A nanobody against the pyocin activator protein PrtN

The starting design is a 116-residue nanobody that sits against a largely helical face of PrtN, a pyocin activator protein from Gammaproteobacteria. Every structure and outcome here is computed, with the effect of each change inferred from prediction rather than measurement.

Target: MSAESSNAIDSEIPLGRLASIRARYGELLDLEQLADFYRYPSVHAVRKAHQRGTLPVKLHRFPRKTGFYAKAEDVAKSVDDMIDV

Starting design: EVQLVESGGGLVQAGGSLRLSCAASGSTSNIILTGWYRQAPGKQRVVVASILSIGLIFYSNSVKGRFTISRDNAKNTVYLQMNSLKPEDTAVYYCWLVLAGMPKYWGQGTQVTVSS

Structure prediction before any mutation:
């Protein structure tokens, strides 16, 4: 993978979408971070979206972690899917 | 709901500049992603630029370095500053946005025509 130029207008290094999400949130996003990313008003709203099947990403449980998480790679893909339509 | 109104299109000579505006009204606090598509005659609608609510920006390769997307959150308005315009940029430009759990909303489009 080639290095990208750092001369983007907002002075942000032009990372790929996944790399940018990882830099901000890490590899896994908890429900509070998903609410922040997708602009849900609360964790409860994220849970409701999940129950209704309208949350753009899958939720997982992981060993030695409490609660549900989404993978940063799936969050990045969800944005790509929003753009393609 | 959300209403989108584009403005700023028109006729401009090659090398010139235009600034497109897209004002959003209604329930705008939940916008995840907004941006601009364009559709040239007989072509498919393609993405030009997009901006996430968290500030991440994407440009298509054909406009990088010439176009700048920005947001004014106080006015709920997204802008596309288009510099160094070429005849190939001639298209209808559509503003669009996505809210969580909702289909994509589109503006009516604004014509940009770049003459030699």

Numbering runs sequentially along each chain, without an antibody scheme. The binder's CDR1 rests on the target's Tyr38, Val79, Met82 and Ile83, and CDR2 reaches the target's Ser20, Arg24, Phe37 and Arg39. CDR3 meets the target's Tyr40 and C-terminal end, where the binder's framework also touches. This design is our first lead.

1. What does I32D/L33V/I57H/F58E do to predicted affinity? In CDR1, Ile32 packs against the target's Tyr38 and Met82, and Leu33 against its Val79, Met82 and Ile83; in CDR2, Ile57 has no lasting contact and Phe58 grazes the target's Arg17. Predicted affinity falls sharply, and no reliable pose emerges. Putting a charge and a shorter side chain against a hydrophobic patch is a plausible cause, though the four changes cannot be separated.

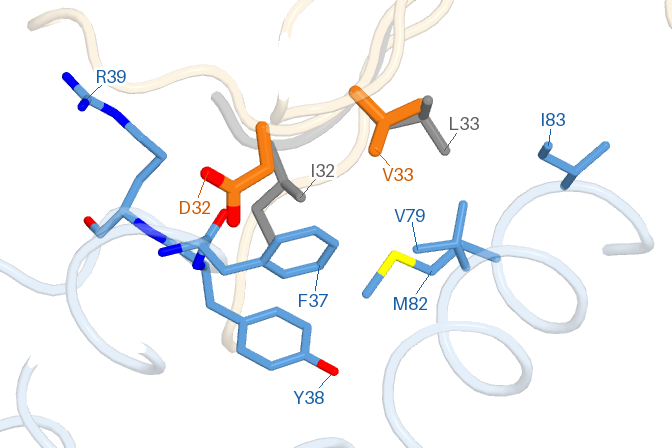
L33V and I32D, laid onto the earlier design's pose near the target's Tyr38, Val79, Met82 and Ile83, with old side chains gray, new ones orange and target residues blue. Only one of the repeated predictions is pictured each time, with dashes for its possible hydrogen bonds; a bond that most other predictions lack is treated as absent in the text.

2. Does S53D/G101Y improve on the current lead? Ser53 in CDR2 lies against the target's Arg39, while Gly101 in CDR3 brushes its Tyr40 and Thr54. No, predicted binding declines, and the placement becomes uncertain. Aspartate beside arginine sounds attractive, but a salt bridge needs suitable geometry, which this site may not offer.

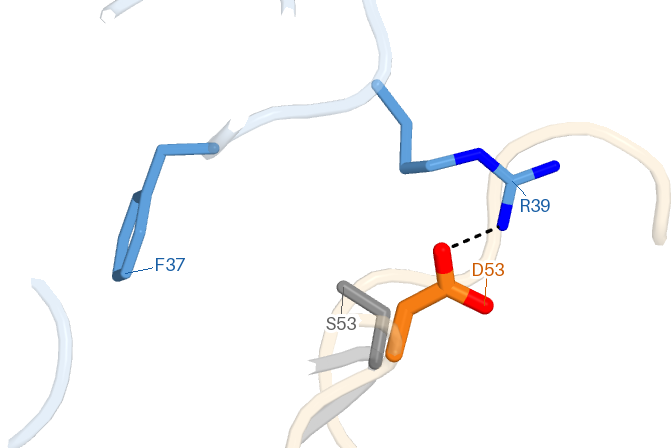
S53D beside the target's Phe37 and Arg39.

3. How does S29N/G101Y alter recognition? Ser29 in CDR1 only skims the target's Arg39, and Gly101 its Tyr40 and Thr54. Modelled recognition worsens. Asn29 stays marginal, while Tyr101 packs on the target's Tyr40, so added contact need not help. Perhaps the loop needs glycine's flexibility. A pose survives here, hinting that Asp53 unsettled the previous round.

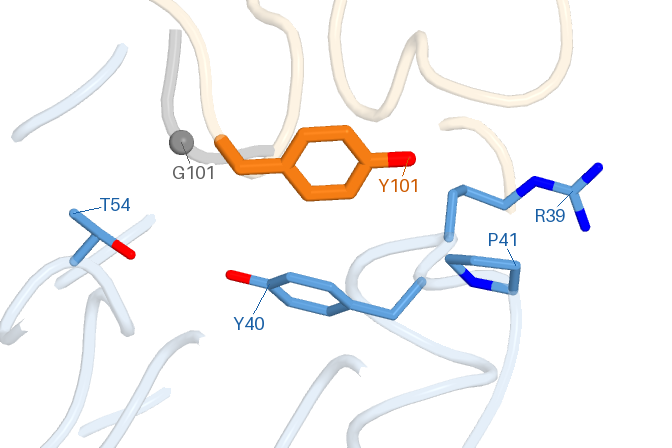
G101Y near the target's Tyr40 and Thr54.

4. Which is predicted to bind more strongly, L33G/S50T/G55V/V98M or the current lead? Leu33 covers the target's Val79, Met82 and Ile83, and Val98 in CDR3 meets its Met82; in CDR2, Ser50 grazes the target's Ile83 and Gly55 has no regular partner. The lead is predicted to be far stronger. The variant finds no dependable pose, possibly because glycine leaves a hole where leucine filled the hydrophobic interface.

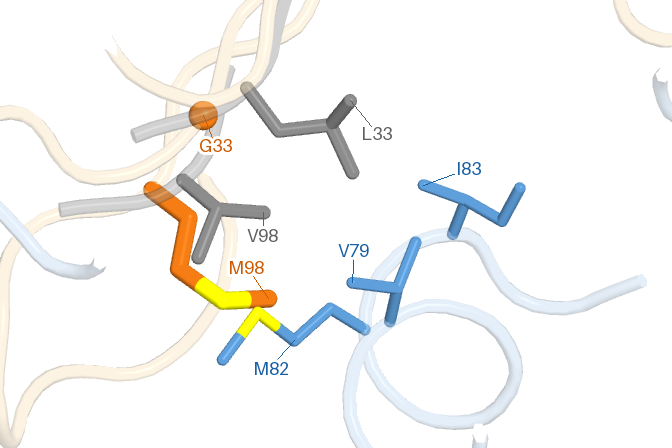
L33G and V98M by the target's Val79, Met82 and Ile83.

5. What happens to computed affinity with S50G/S53D/G55T/L56R, all in CDR2? Ser53 and Leu56 rest on the target's Arg39 and Ser20 respectively, Ser50 skims its Ile83, and Gly55 holds no contact. Expected affinity drops steeply, with no trustworthy pose. Asp53 is again a suspect, as is bringing an arginine near the target's Arg17.

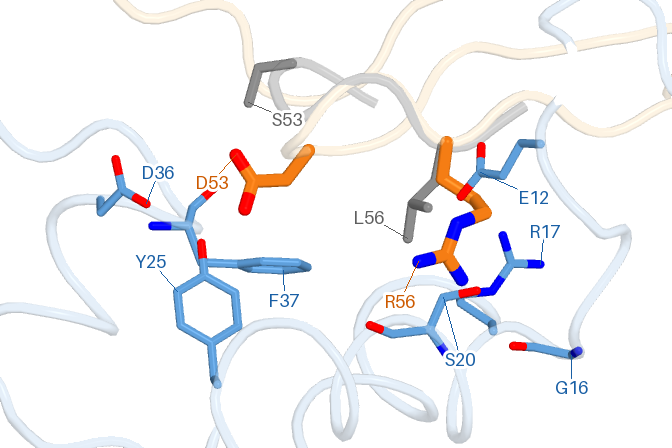
L56R and S53D, laid onto the earlier design's pose near the target's Arg17, Ser20 and Phe37.

6. Is modelled binding better with S29E/L56N? Ser29 lightly touches the target's Arg39, and Leu56 leans on its Ser20. No, predicted binding is on a par, and the lead stays. The pose shifts: Glu29 has no stable partner, while Asn56 hydrogen-bonds to the target's Ser20 and Leu15 backbone and, like the binder's Leu52, packs on the target's Arg17. The new bonds may only repay the cost of shedding water.

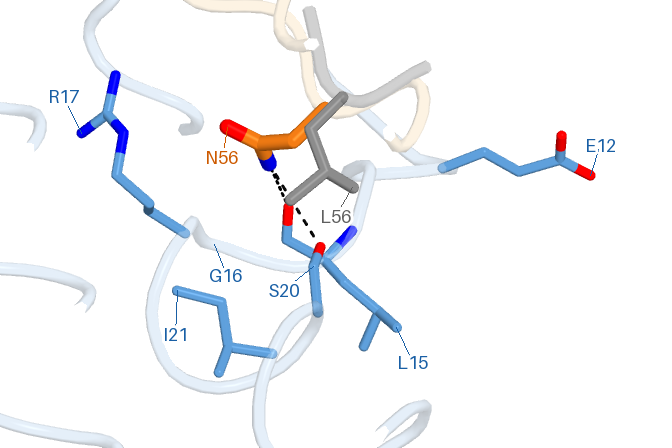
L56N among the target's Leu15, Arg17 and Ser20.

7. How is recognition affected by N30Q/L33V/A100Y/G101Y? In CDR1, Asn30 brushes the target's Tyr38 and Arg39, and Leu33 sits on its Val79, Met82 and Ile83; in CDR3, Ala100 packs on the target's Tyr40, which Gly101 grazes. Computed recognition worsens, and the pose is unresolved. Shortening Leu33 may loosen the core, and two adjacent tyrosines may crowd CDR3.

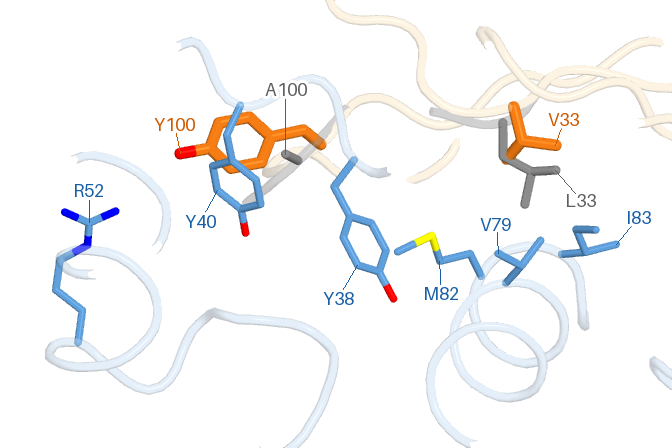
A100Y and L33V with the target's Tyr38, Tyr40, Val79, Met82 and Ile83.

8. How does I32L/F58S rank against the current lead? Ile32 contacts the target's Tyr38 and Met82, and Phe58 just reaches its Arg17. The variant is predicted to be stronger and becomes the lead. Leu32 keeps both partners and adds the target's Phe37, while Ser58 stays peripheral. The binder's Asn30 now packs on the target's Arg39, and its Leu52 and Leu56 on the target's Arg17. Leucine's branching may suit the aromatic patch better, although either change could be responsible.

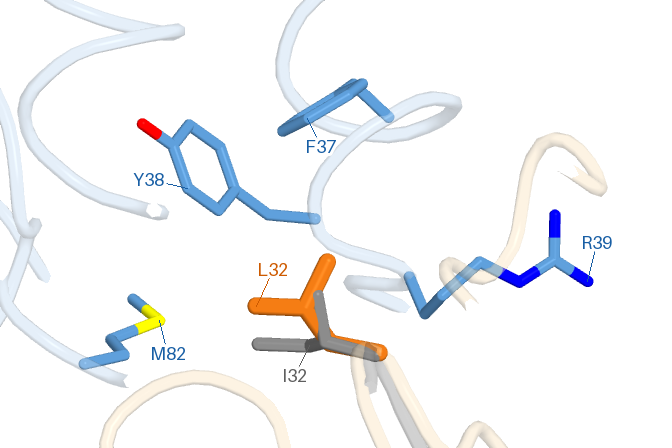
I32L against the target's Phe37, Tyr38 and Met82.

9. What does I31T alone do to expected affinity? Ile31 in CDR1 makes only glancing contact with the target's Arg39. Predicted affinity rises, and Thr31 is carried forward. It touches no more than isoleucine did, but the binder's Ile54 gains the target's Ser20 and Tyr25. The effect looks indirect, and local contacts do not explain it.

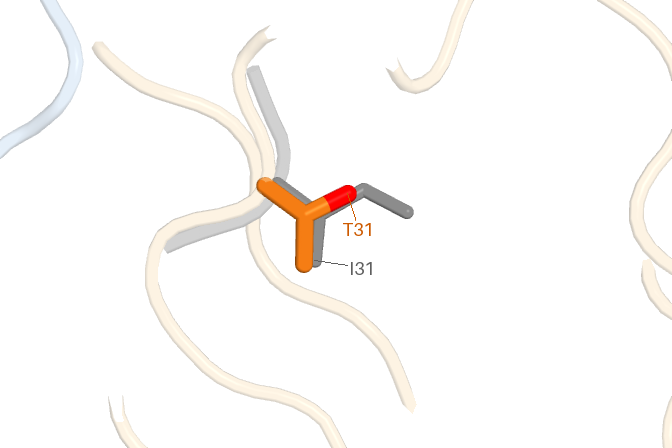
I31T, with no target residue close enough to be drawn.

10. Does I54V improve predicted binding? Ile54 in CDR2 now spans the target's Ser20, Arg24, Tyr25 and Phe37. No, modelled binding declines. Val54 keeps only the target's Arg24 and Phe37, though the binder's Leu56 picks up its Ser20. With these neighbours, one carbon fewer seems to leave the site underfilled.

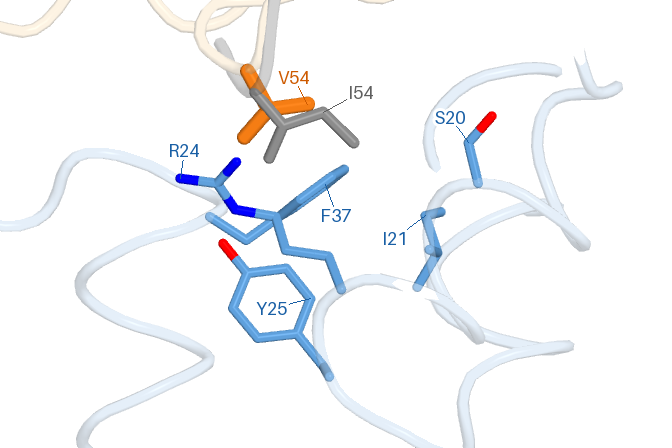
I54V facing the target's Ser20, Arg24, Tyr25 and Phe37.

11. What becomes of recognition with L32M/L56Y/S58P/V98A? Leu32 nestles against the target's Phe37, Tyr38 and Met82, and Leu56 against its Arg17; Ser58 and Val98 graze the target's Arg17 and Met82 respectively. Predicted recognition is much worse, with no credible pose. Proline could distort the strand leaving CDR2, but any of the four might contribute.

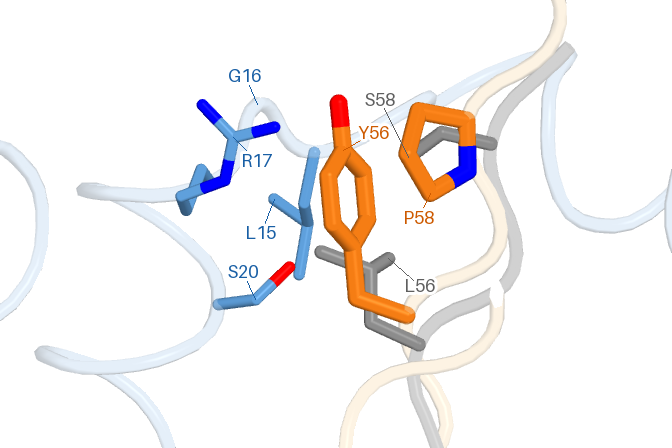
L56Y and S58P near the target's Leu15, Arg17 and Ser20.

12. Which is expected to be stronger, L52I/S53G or the current lead? In CDR2, Leu52 packs on the target's Arg17, Phe37 and Val79, while Ser53 lies on its Arg39 and hydrogen-bonds to its Phe37 backbone. The lead is predicted to bind far more strongly. Ile52 keeps the same partners, but Gly53 loses the bond and almost leaves the target's Arg39. The binder's Leu32, Ile54 and Leu56 each lose a partner, although Ile54 gains the target's Asp36. Altered branching beside a flexible glycine may unseat the loop.

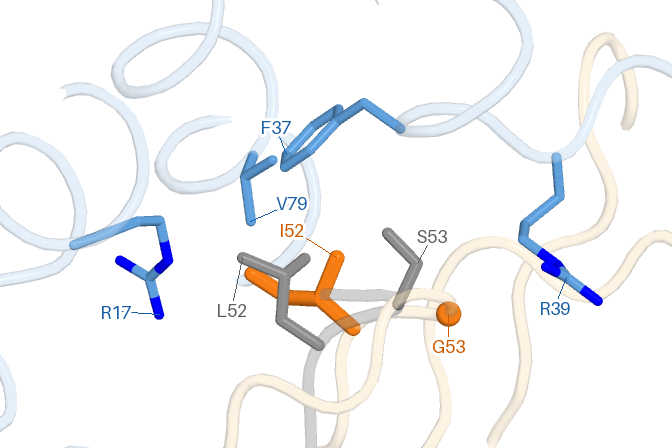
L52I and S53G with the target's Arg17, Phe37, Arg39 and Val79.

13. What does G101V/K104R in CDR3 do to modelled affinity? Gly101 skims the target's Tyr40, and Lys104 packs on its Met82 and hydrogen-bonds to that residue's backbone. Expected affinity falls. Yet Val101 reaches the target's Tyr38, Tyr40, Pro56 and Met82, and Arg104 keeps the bond while moving its packing to the target's Val85. These contacts do not account for the loss; strain from replacing glycine is one possibility.

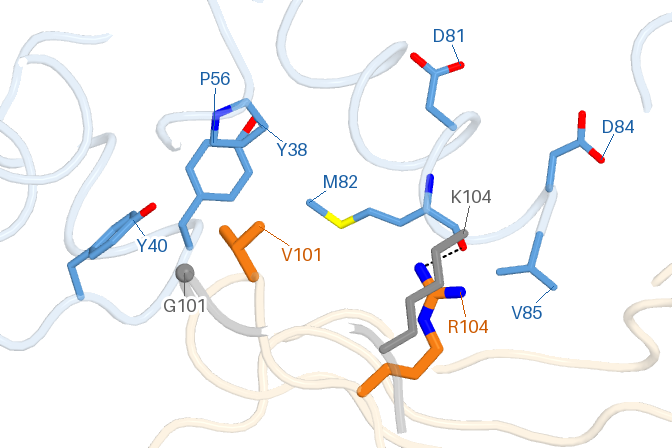
K104R and G101V among the target's Tyr38, Tyr40, Pro56, Met82 and Val85.

14. Is A100I/M102E expected to bind better than the current lead? In CDR3, Ala100 touches the target's Tyr40, and Met102 has no consistent contact. Yes, predicted binding improves, and both changes are kept. Ile100 spreads across the target's Tyr38, Tyr40 and Pro56, while Glu102 remains free. A larger aliphatic group plausibly suits these rings, though glutamate's share is unknown.

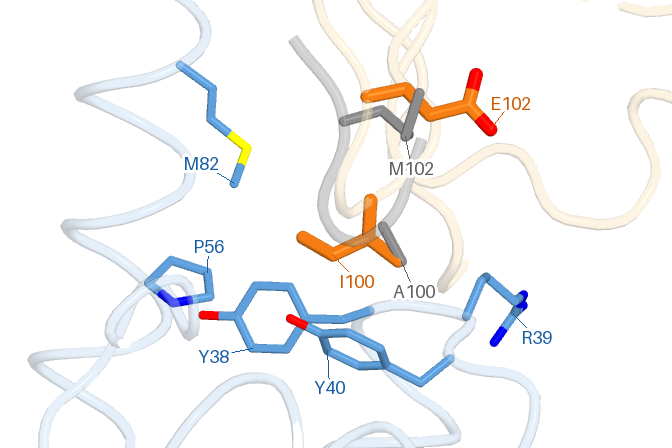
A100I and M102E near the target's Tyr38, Tyr40 and Pro56.

15. How does I57K alter recognition? Ile57 in CDR2 has no lasting partner on the target. Computed recognition is essentially unchanged, so the lead stands. Lys57 finds no partner either, suggesting that this position lies outside the interface and tolerates a charge.

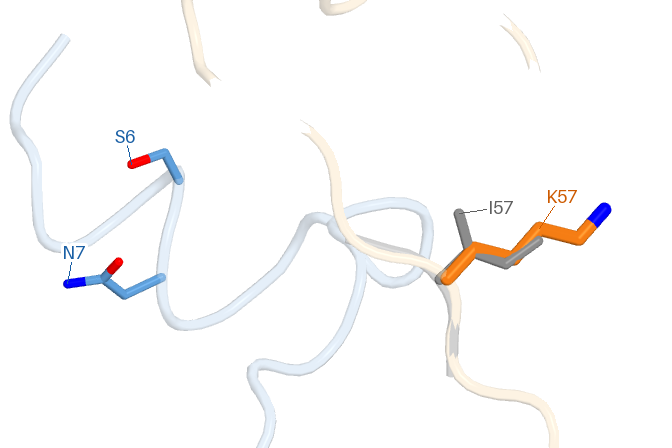
I57K with the target's Ser6 and Asn7.

16. Where does I54V/V98I rank? Ile54 covers the target's Ser20, Arg24, Tyr25 and Phe37, and Val98 hardly reaches its Met82. The current lead is predicted to be stronger. Ile98 packs on the target's Met82 and the binder's Ser29 gains a backbone bond to the target's Arg39, but Val54 again gives up two partners. The binder's Ser53 also loses its hydrogen bonds to the target's Phe37 and Arg39, so a looser CDR2 probably outweighs the gains.

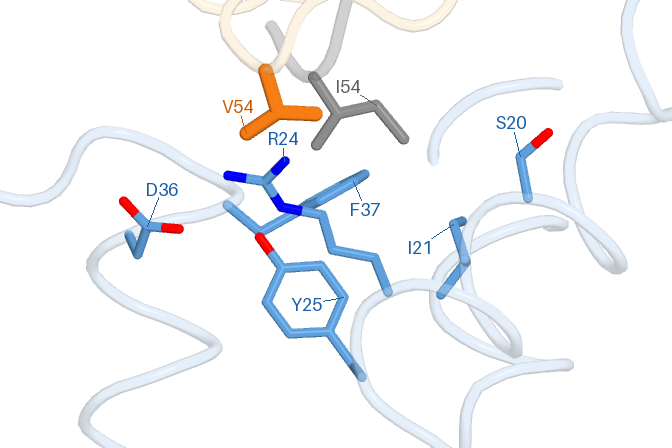
I54V near the target's Ser20, Arg24, Tyr25 and Phe37.

17. What does S53A/I54V/L56I/L99K do to computed affinity? Ser53 hydrogen-bonds to the target's Phe37 and Arg39, Ile54 spans its Ser20, Arg24, Tyr25 and Phe37, Leu56 rests on its Arg17, and Leu99 in CDR3 has no regular contact. Predicted affinity rises, and this becomes the lead. Ala53 loses the bonds but still packs on the target's Arg39. Val54 keeps the target's Phe37 and makes a backbone hydrogen bond to its Arg24, Ile56 covers its Arg17, Ser20 and Ile21, and Lys99 stays free. The binder's Ser29 and Lys104 gain bonds to the target's Arg39 and Ile83 respectively, while Ile100 loses the target's Tyr38. Ile56 may supply the packing that valine gives up, though no single change can take the credit.

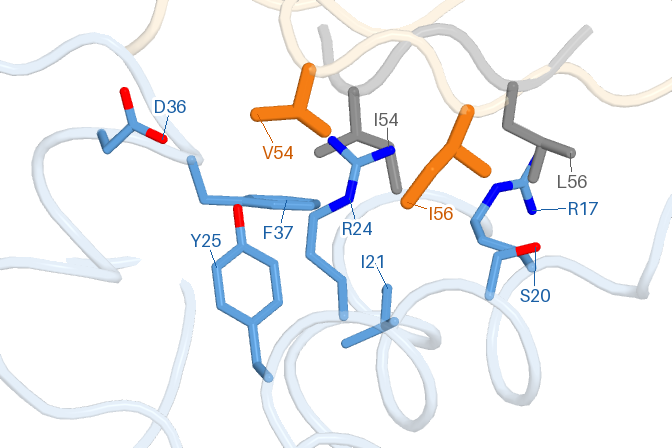
I54V and L56I along the target's Arg17, Ser20, Ile21, Arg24 and Phe37.

The best design overall comes from round 17 and carries I31T/I32L/S53A/I54V/L56I/F58S/L99K/A100I/M102E. It is predicted to bind far better than the start, with a confidently modelled interface.

Final design: EVQLVESGGGLVQAGGSLRLSCAASGSTSNTLLTGWYRQAPGKQRVVVASILAVGIISYSNSVKGRFTISRDNAKNTVYLQMNSLKPEDTAVYYCWLVKIGEPKYWGQGTQVTVSS

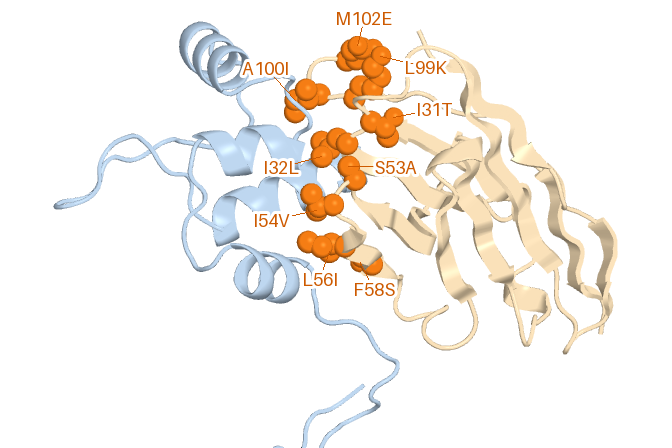
The whole final complex, with the target pale blue, the binder pale orange and side chains that differ from the start as orange spheres.

So what does this target want? The predictions favor hydrophobic cover for its Phe37, Tyr38, Val79, Met82 and Ile83, supplied by the binder's leucines at 32, 33 and 52, with Tyr37, Val47 and Trp96 gathered around the target's Ile83. The binder's Tyr37 and Lys104 add hydrogen bonds to the target's C-terminal backbone.

In CDR2, they favor serine or alanine at 53 against the target's Arg39, and branched aliphatic residues at 54 and 56 along the helix bearing its Arg17 and Arg24. These should be chosen together, since Val54 fares well only alongside Ala53, Ile56 and Lys99. Isoleucine at 100 suits the target's Tyr40 and Pro56, threonine is preferred at 31, and the non-contacting binder positions 57, 99 and 102 accept charges.

The predictions argue against aspartate at binder position 32, shrinking Leu33, aspartate or glycine at 53, and replacing Gly101 with tyrosine or valine, although each was tried only with other changes. Extra contacts alone do not ensure better predicted binding.